Reading mutations in a nanobody against a DUF2508 family protein

The target is a DUF2508 family protein, with this sequence: MESLKQHLTKEGEEILEVIEEIKLKLEDARKKFDQATDDTLIDCYIYEMNALYKKYEYFLKMAKEIGLIAMGYEKIS

The starting nanobody, numbered sequentially along its chain, is: EVQLVESGGGVVQPGGSLRLSCVASRIDVSSDLIAWYRQTPGNQRDWLATILVGNMKMYADSVKGRFTVSRDNAKNTVYLQMNSLRPEDTALYYCRDKDRGYWGQGTLVTVSS

Predicted complex (target, then binder):
Amino acid sequence: MESLKQHLTKEGEEILEVIEEIKLKLEDARKKFDQATDDTLIDCYIYEMNALYKKYEYFLKMAKEIGLIAMGYEKIS
Amino acid sequence: EVQLVESGGGVVQPGGSLRLSCVASRIDVSSDLIAWYRQTPGNQRDWLATILVGNMKMYADSVKGRFTVSRDNAKNTVYLQMNSLRPEDTALYYCRDKDRGYWGQGTLVTVSS
Repeated sequence: MESLKQHLTKEGEEILEVIEEIKLKLEDARKKFDQATDDTLIDCYIYEMNALYKKYEYFLKMAKEIGLIAMGYEKIS
Repeated sequence: EVQLVESGGGVVQPGGSLRLSCVASRIDVSSDLIAWYRQTPGNQRDWLATILVGNMKMYADSVKGRFTVSRDNAKNTVYLQMNSLRPEDTALYYCRDKDRGYWGQGTLVTVSS
């Protein structure tokens, strides 16, 4: 019981860390986009940022699912 | 069979405003990467603005602060609000589904006194 709660909480924390890493990558890609003047390079950063936003949405969904499961297990019977 | 139909172009004085519409069919504008471009005769199409998944918006430097891209999912439409228009904004304006490679037919904007 206790190890399952620790494992589920740990996975939730790891997912949130990935979400934060994605935010930092988005900020970096945005800065590089702002400096780009070549059309092909601009296009690359647009696709990169869109992919990062899709990935962000996926991990947000996972964080909610893990959090809901963890809260259920934290309930005292 | 994807169709993108631009509208809202016209003739406007410098400093004026126009709102362009891009009505999509057989795709969902909330899930696809939709972008605005413009083209003058003899030149390549220039990227102007993109609305990304999650409503993130990106703009070319030439239009930052003057143009705003937006989306209405209920109408399956992407808009380009163009303010403080200048003669150099005169062009044929296109929307594009970048995921599928489709272009609209374009709508002409002329900024002239």

All structures and outcomes here are predicted by computation, and none has been checked by experiment.

The first variant changes binder Lys98, in CDR3, to Arg. The lysine forms a salt bridge with target Asp43 and lies against target Tyr47, with which it also shares a backbone hydrogen bond. This variant is predicted to bind less tightly than the running best, here the starting design, and is dropped. It yields no reliable bound structure. Arginine keeps the charge, so its longer, broader end may be a poor fit.

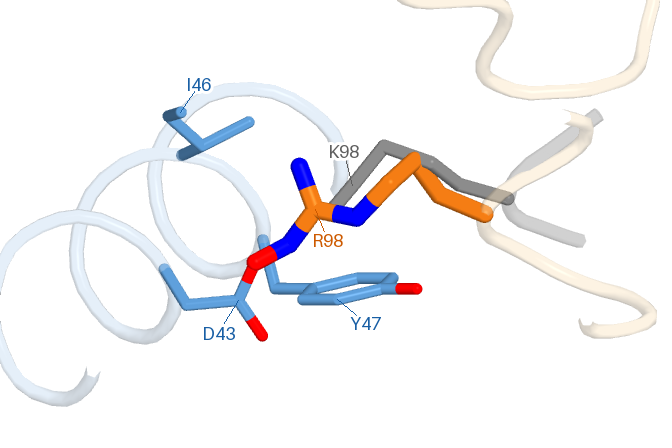
Lys98 to Arg beside target Asp43, Ile46 and Tyr47, with the old side chain in gray, the new one in orange and target residues in blue, as in all the close-ups. Throughout, dashed lines are the polar contacts of just the one model drawn; the text follows the consensus of the predictions, so the two can differ.

Binder Leu52, in CDR2, rests against target Met49, Asn50 and Tyr53. Were the binder to take on Leu52 to Gln, the predicted result would be weaker binding, so leucine stays. The new contacts are uncertain, but a polar amide probably pays to shed water beside the methionine and the aromatic ring.

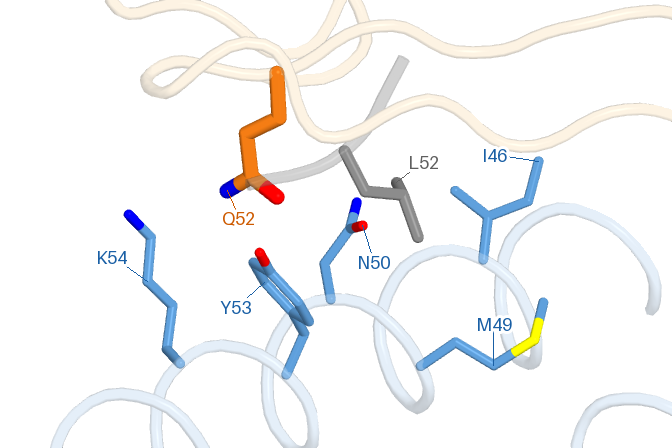
Leu52 to Gln with target Ile46, Met49, Asn50, Tyr53 and Lys54.

Next comes binder Leu33 to Pro in CDR1, where the leucine contacts target Ile46, Tyr47 and Asn50. Predicted binding deteriorates versus the running best, and the mutation is discarded. No dependable complex emerges. Proline has a shorter reach and constrains the backbone, and either property could be responsible.

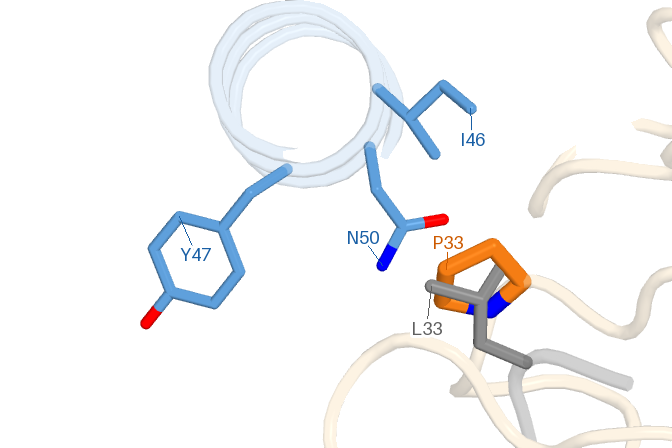
Leu33 to Pro with target Ile46, Tyr47 and Asn50.

Binder Met58, in CDR2, sits against target Phe33, Ile46 and Met49. The computed effect of Met58 to His, judged against the running best, is a reduction in binding, so methionine remains. The variant cannot be placed with confidence. A rigid, polar ring plausibly suits this hydrophobic patch less well than a flexible, nonpolar chain.

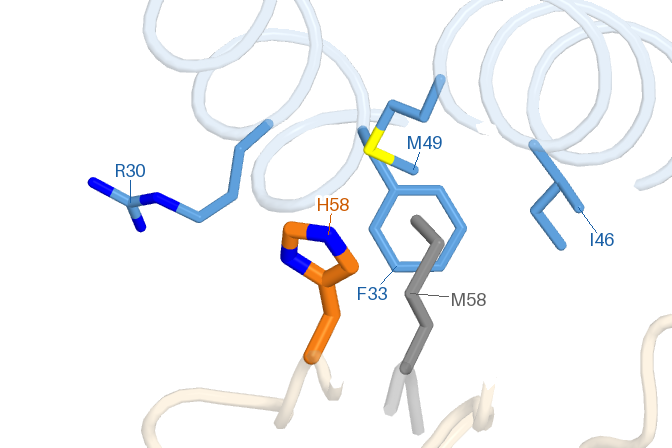
Met58 to His with target Arg30, Phe33, Ile46 and Met49.

Binder Tyr59, in CDR2, only grazes target Phe33, while binder Lys98 holds target Asp43 and Tyr47. Introduce Tyr59 to Asp together with Lys98 to Arg, and what you get is a predicted decline in binding. Neither is kept, and the bound arrangement is unresolved. The arginine is unfavorable alone, so we learn little about the aspartate beyond its failure to compensate.

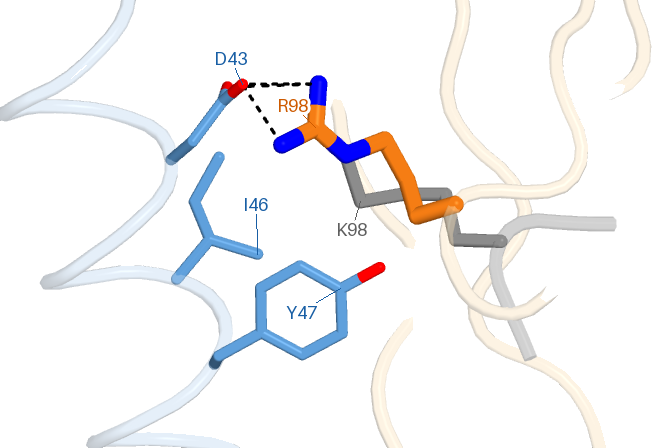
Lys98 to Arg, one mutation of the pair, with target Asp43, Ile46 and Tyr47.

Another pair is binder Gly54 to Ile and Met58 to Phe, both in CDR2. The glycine brushes target Glu57, and the methionine meets target Phe33, Ile46 and Met49. This binder is predicted to be looser than the running best and is set aside. Both mutations add bulk, but with no trustworthy structure and two changes at once, this variant cannot tell us which is responsible.

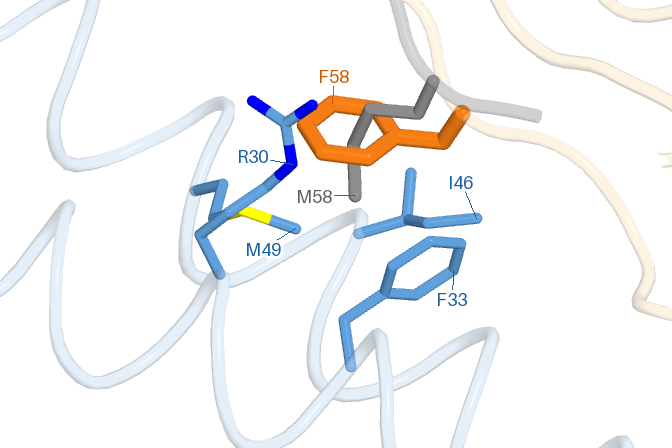
Met58 to Phe, one mutation of the pair, with target Arg30, Phe33, Ile46 and Met49.

Binder Met56, in CDR2, leans on target Tyr53. The Met56 to Ile variant is predicted to bind more tightly and becomes the running best. Isoleucine touches the same tyrosine, while binder Met58 loses contact with target Ile46, so the contacts alone do not explain the gain. One possibility is that a branched, nonpolar side chain gives up less freedom than methionine when it settles on the ring.

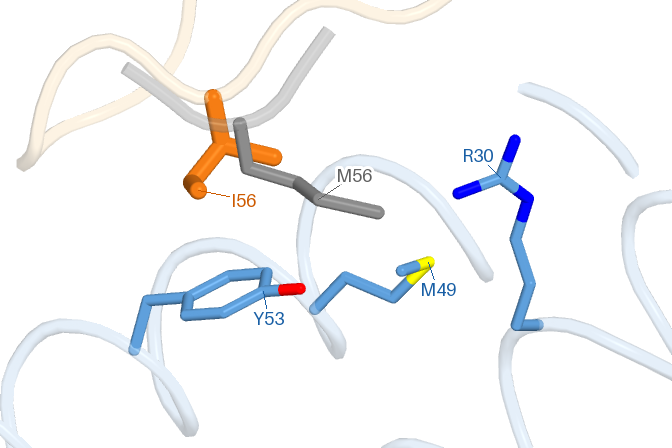
Met56 to Ile with target Arg30, Met49 and Tyr53.

In the new running best, binder Leu33 contacts target Tyr47 and Asn50. Were the binder to take on Leu33 to Phe, the expected result would be a large loss of binding, so leucine is retained. No credible complex is found. Since proline also fares poorly here, the site seems to need the size and shape of leucine, with too little room for an aromatic ring.

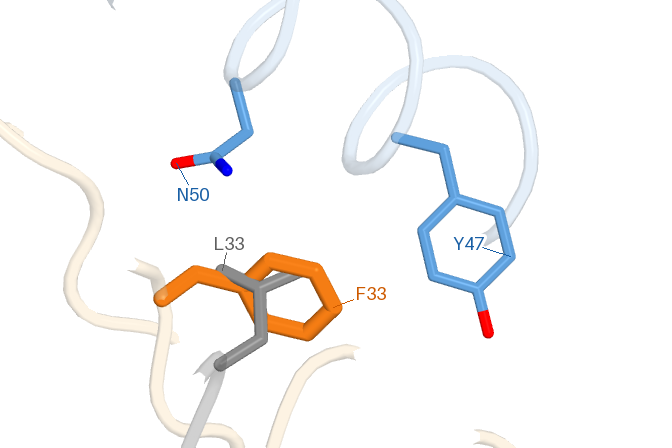
Leu33 to Phe with target Tyr47 and Asn50.

Binder Tyr59 to Phe removes the hydroxyl from a residue that just reaches target Phe33. Predicted binding holds steady versus the running best, which stays as it is. The phenylalanine makes the same glancing contact, suggesting that the hydroxyl contributes little. A salt bridge appears between binder Lys64 and target Asp34 without any evident benefit.

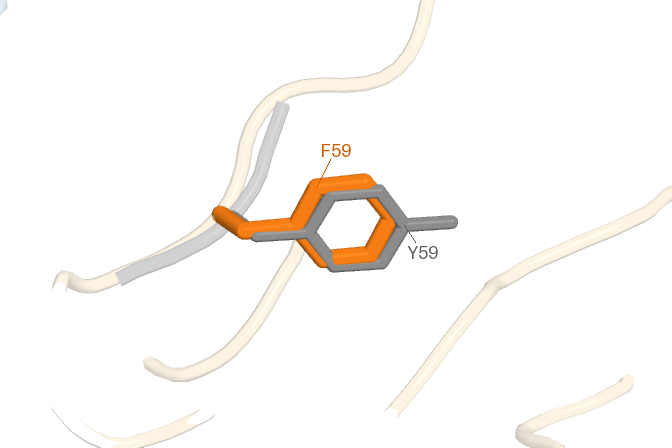
Tyr59 to Phe, with no target residue near enough to draw.

Now combine binder Leu33 to Phe with Leu52 to Tyr. Leu33 meets target Tyr47 and Asn50, and Leu52 meets target Met49, Asn50 and Tyr53. The predicted effect, judged against the running best, is a large reduction in binding, and both are discarded. There is no reliable structure to inspect. Two rings might crowd target Asn50, but the phenylalanine alone brings a large drop, so the tyrosine's share is unknown.

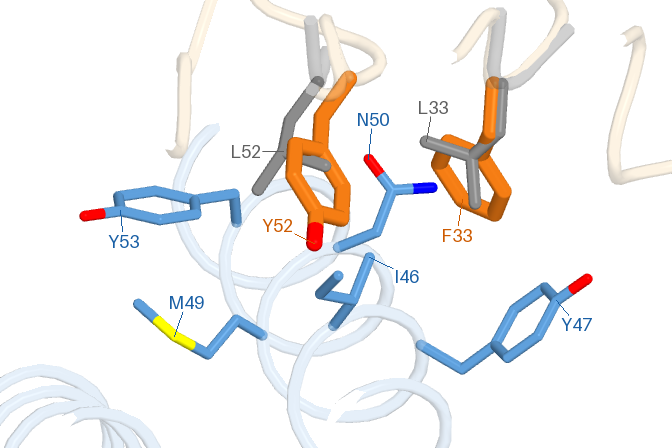
Leu52 to Tyr and Leu33 to Phe, laid onto the earlier design's pose, with target Ile46, Tyr47, Met49, Asn50 and Tyr53.

Binder Ile56 rests on target Tyr53. Introduce Ile56 to Val and you get essentially no shift in predicted binding, so isoleucine stays. Valine still reaches the tyrosine, and binder Met58 regains target Ile46. Both side chains are nonpolar and branch next to the backbone, which may matter more than isoleucine's extra carbon.

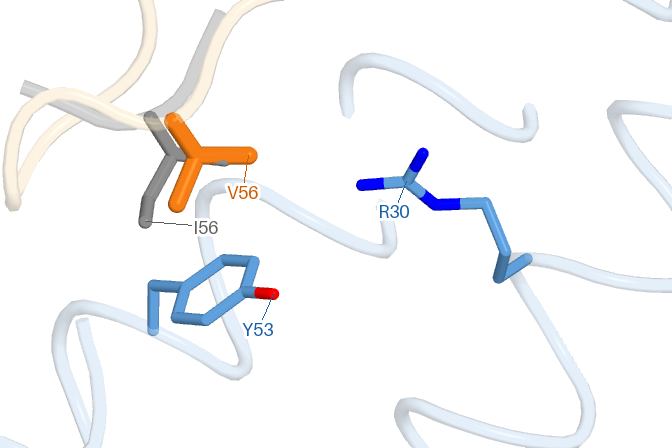
Ile56 to Val with target Arg30 and Tyr53.

The next mutation is binder Gly54 to Leu. In the running best, this glycine shares a backbone hydrogen bond with target Glu57. The variant is predicted to be tighter and becomes the running best. The hydrogen bond gives way to packing against target Tyr53 and Glu57, and binder Thr50 picks up contact with target Ile46. Leucine probably covers surface that glycine leaves exposed. The earlier isoleucine at this position came with a second mutation, so the two cannot be compared directly.

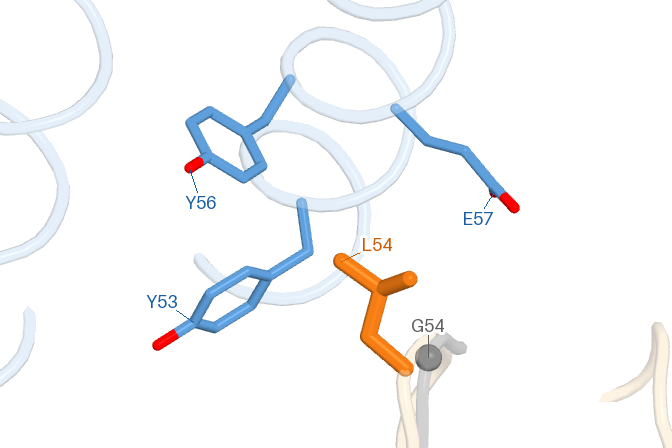
Gly54 to Leu with target Tyr53, Tyr56 and Glu57.

Binder Ile34, in CDR1, has no persistent contact with the target. The Ile34 to Met variant is predicted to bind about as tightly as the running best and is not adopted. Methionine makes no lasting contact either, which fits the neutral result. Binder Asp46 no longer lies close to the like charge of target Asp39, with no apparent gain.

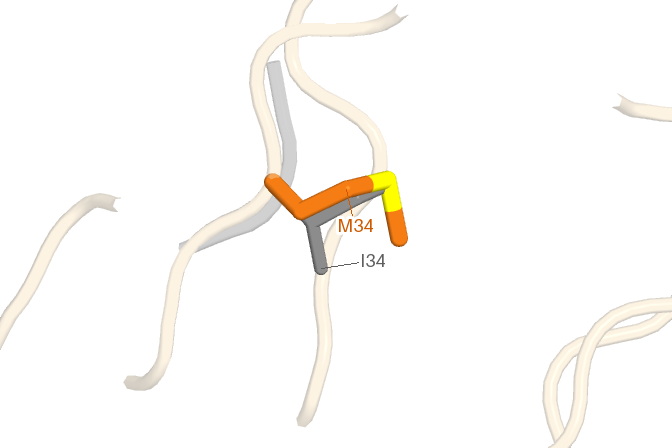
Ile34 to Met, with no target residue near enough to draw.

Binder Val29, in CDR1, makes no stable target contact, and binder Lys57, in CDR2, only skims target Arg30. Were the binder to take on both Val29 to Ile and Lys57 to Pro, the predicted result would be improved binding, and the pair enters the running best. Ile29 still has no stable contact, and Pro57 still skims the arginine. Binder Asp46 is no longer near target Asp39, and binder Lys98 loses its backbone hydrogen bond with target Tyr47.

These contacts do not readily explain the gain, particularly as the same aspartates part in the previous variant to no effect. Proline might stiffen CDR2 or remove repulsion from the arginine, and isoleucine might steady CDR1, but neither mutation can be credited separately.

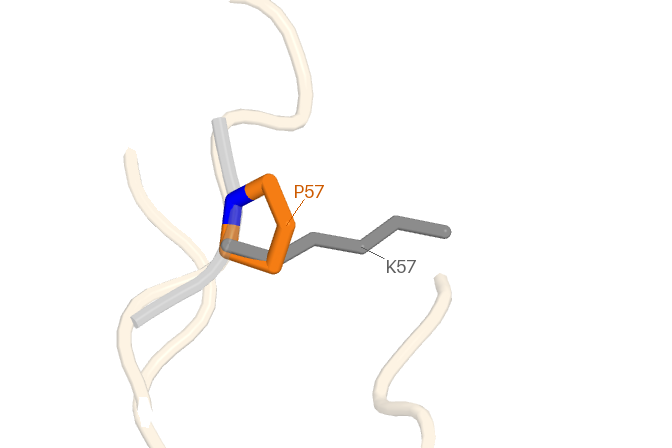
Lys57 to Pro, one mutation of the pair, with no target residue near enough to draw.

Binder Met58 now lies against target Arg30, Phe33 and Met49. With Met58 to Phe alone, predicted binding deteriorates versus the running best, so methionine stays. Phenylalanine touches the same residues, and the contacts offer no clear cause. Taken with the histidine result, this suggests that a rigid ring fits the patch poorly even when it is nonpolar. It may also account for the earlier decline alongside Gly54 to Ile.

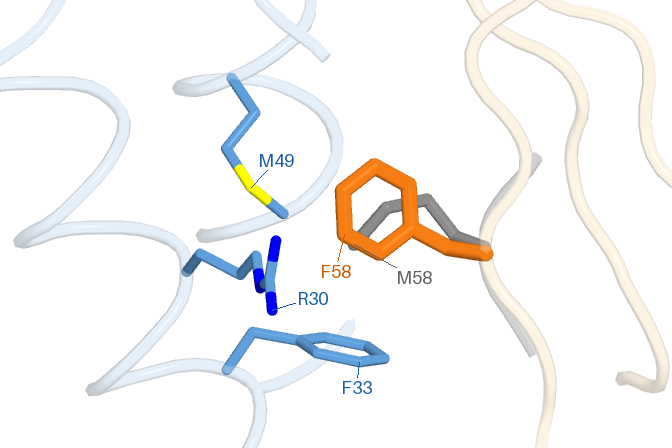
Met58 to Phe with target Arg30, Phe33 and Met49.

Return to binder Ile56, lying on target Tyr53. The computed effect of Ile56 to Thr, judged against the running best, is a reduction in binding, and isoleucine is kept. Threonine still touches the tyrosine. It has nearly the shape of the tolerated valine, with a hydroxyl in place of a methyl group, so polarity is the likely cost.

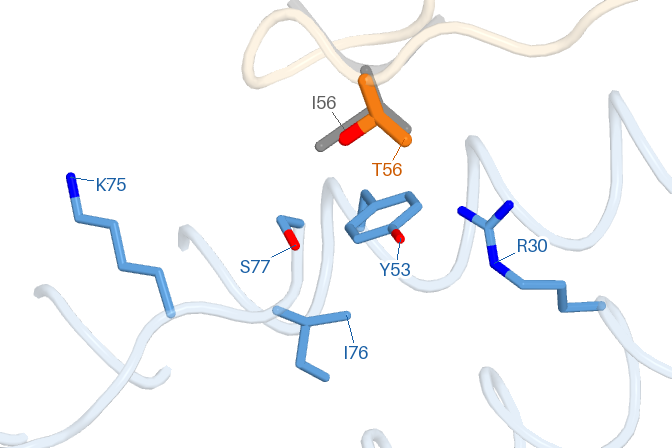
Ile56 to Thr with target Arg30, Tyr53, Lys75, Ile76 and Ser77.

Binder Tyr59 still makes only marginal contact with target Phe33. Introduce Tyr59 to Ala and you get no appreciable shift in predicted binding, leaving the running best unchanged. The marginal contact persists, although binder Thr50 loses target Ile46. With phenylalanine and alanine both tolerated, the tyrosine side chain appears to add little to the interface.

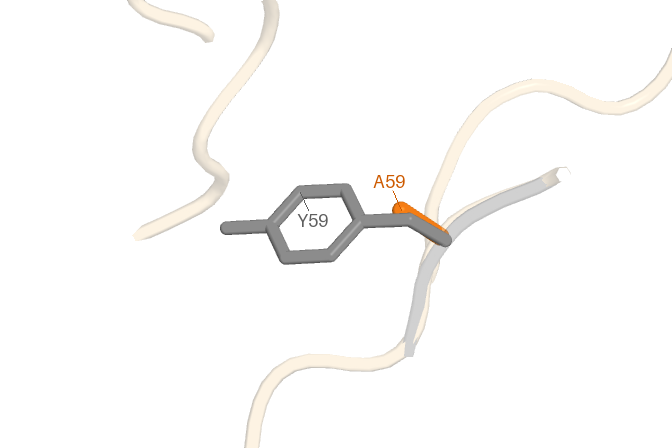
Tyr59 to Ala, with no target residue near enough to draw.

Consider binder Met58 to Leu, where the methionine contacts target Arg30, Phe33 and Met49. This binder is predicted to be on par with the running best and does not replace it. Leucine keeps those contacts and adds target Ile46, so an added contact need not bring a gain. The position seems to accept a medium-sized, nonpolar chain more readily than either ring.

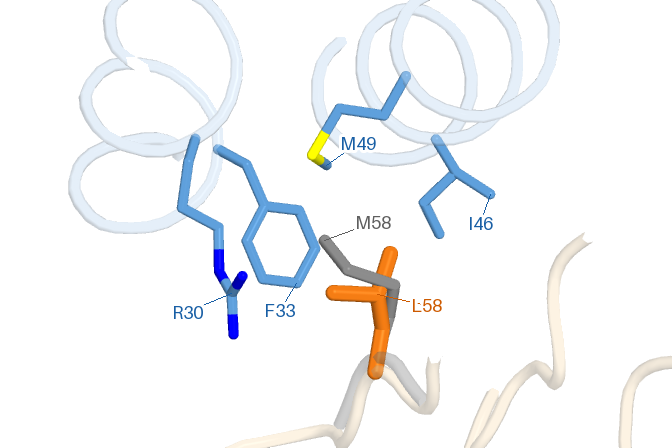
Met58 to Leu with target Arg30, Phe33, Ile46 and Met49.

The best design overall carries Val29 to Ile, Gly54 to Leu, Met56 to Ile and Lys57 to Pro. It is predicted to bind far better than the starting nanobody, though confidence in its modelled interface is only moderate.

Its sequence is: EVQLVESGGGVVQPGGSLRLSCVASRIDISSDLIAWYRQTPGNQRDWLATILVLNIPMYADSVKGRFTVSRDNAKNTVYLQMNSLRPEDTALYYCRDKDRGYWGQGTLVTVSS

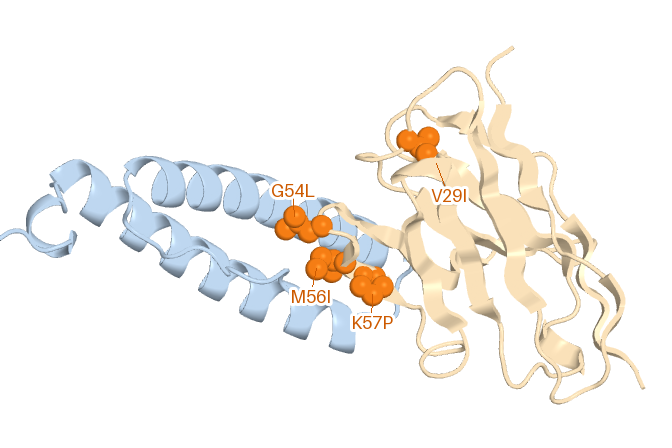
The whole final complex, with the target in pale blue, the binder in pale orange and the side chains that differ from the start as orange spheres.

On this helical face of the target, the predictions favor nonpolar side chains of moderate size, mostly in CDR2. Binder Leu52, Val53, Leu54 and Ile56 gather around target Tyr53, with Val53 also making a backbone hydrogen bond to target Asn50. Leucine is preferred to glutamine at binder position 52 and to glycine at 54, while position 56 does best with isoleucine or valine. Binder position 58 takes methionine or leucine against target Arg30, Phe33 and Met49.

The predictions also favor keeping binder Leu33 against target Ile46, Tyr47 and Asn50, and binder Lys98 paired with target Asp43. Binder Trp47 covers target Phe33, Ile42 and Ile46, and binder Thr50 meets target Ile46, but these two and Val53 are never varied, so their preferences are unknown. Binder Ile29 and Pro57 are supported only as a pair, and positions 34 and 59 show some latitude. The binder changes that the predictions advise avoiding are polar side chains at 52 and 56, histidine or phenylalanine at 58, arginine at 98, and proline or, above all, phenylalanine at 33.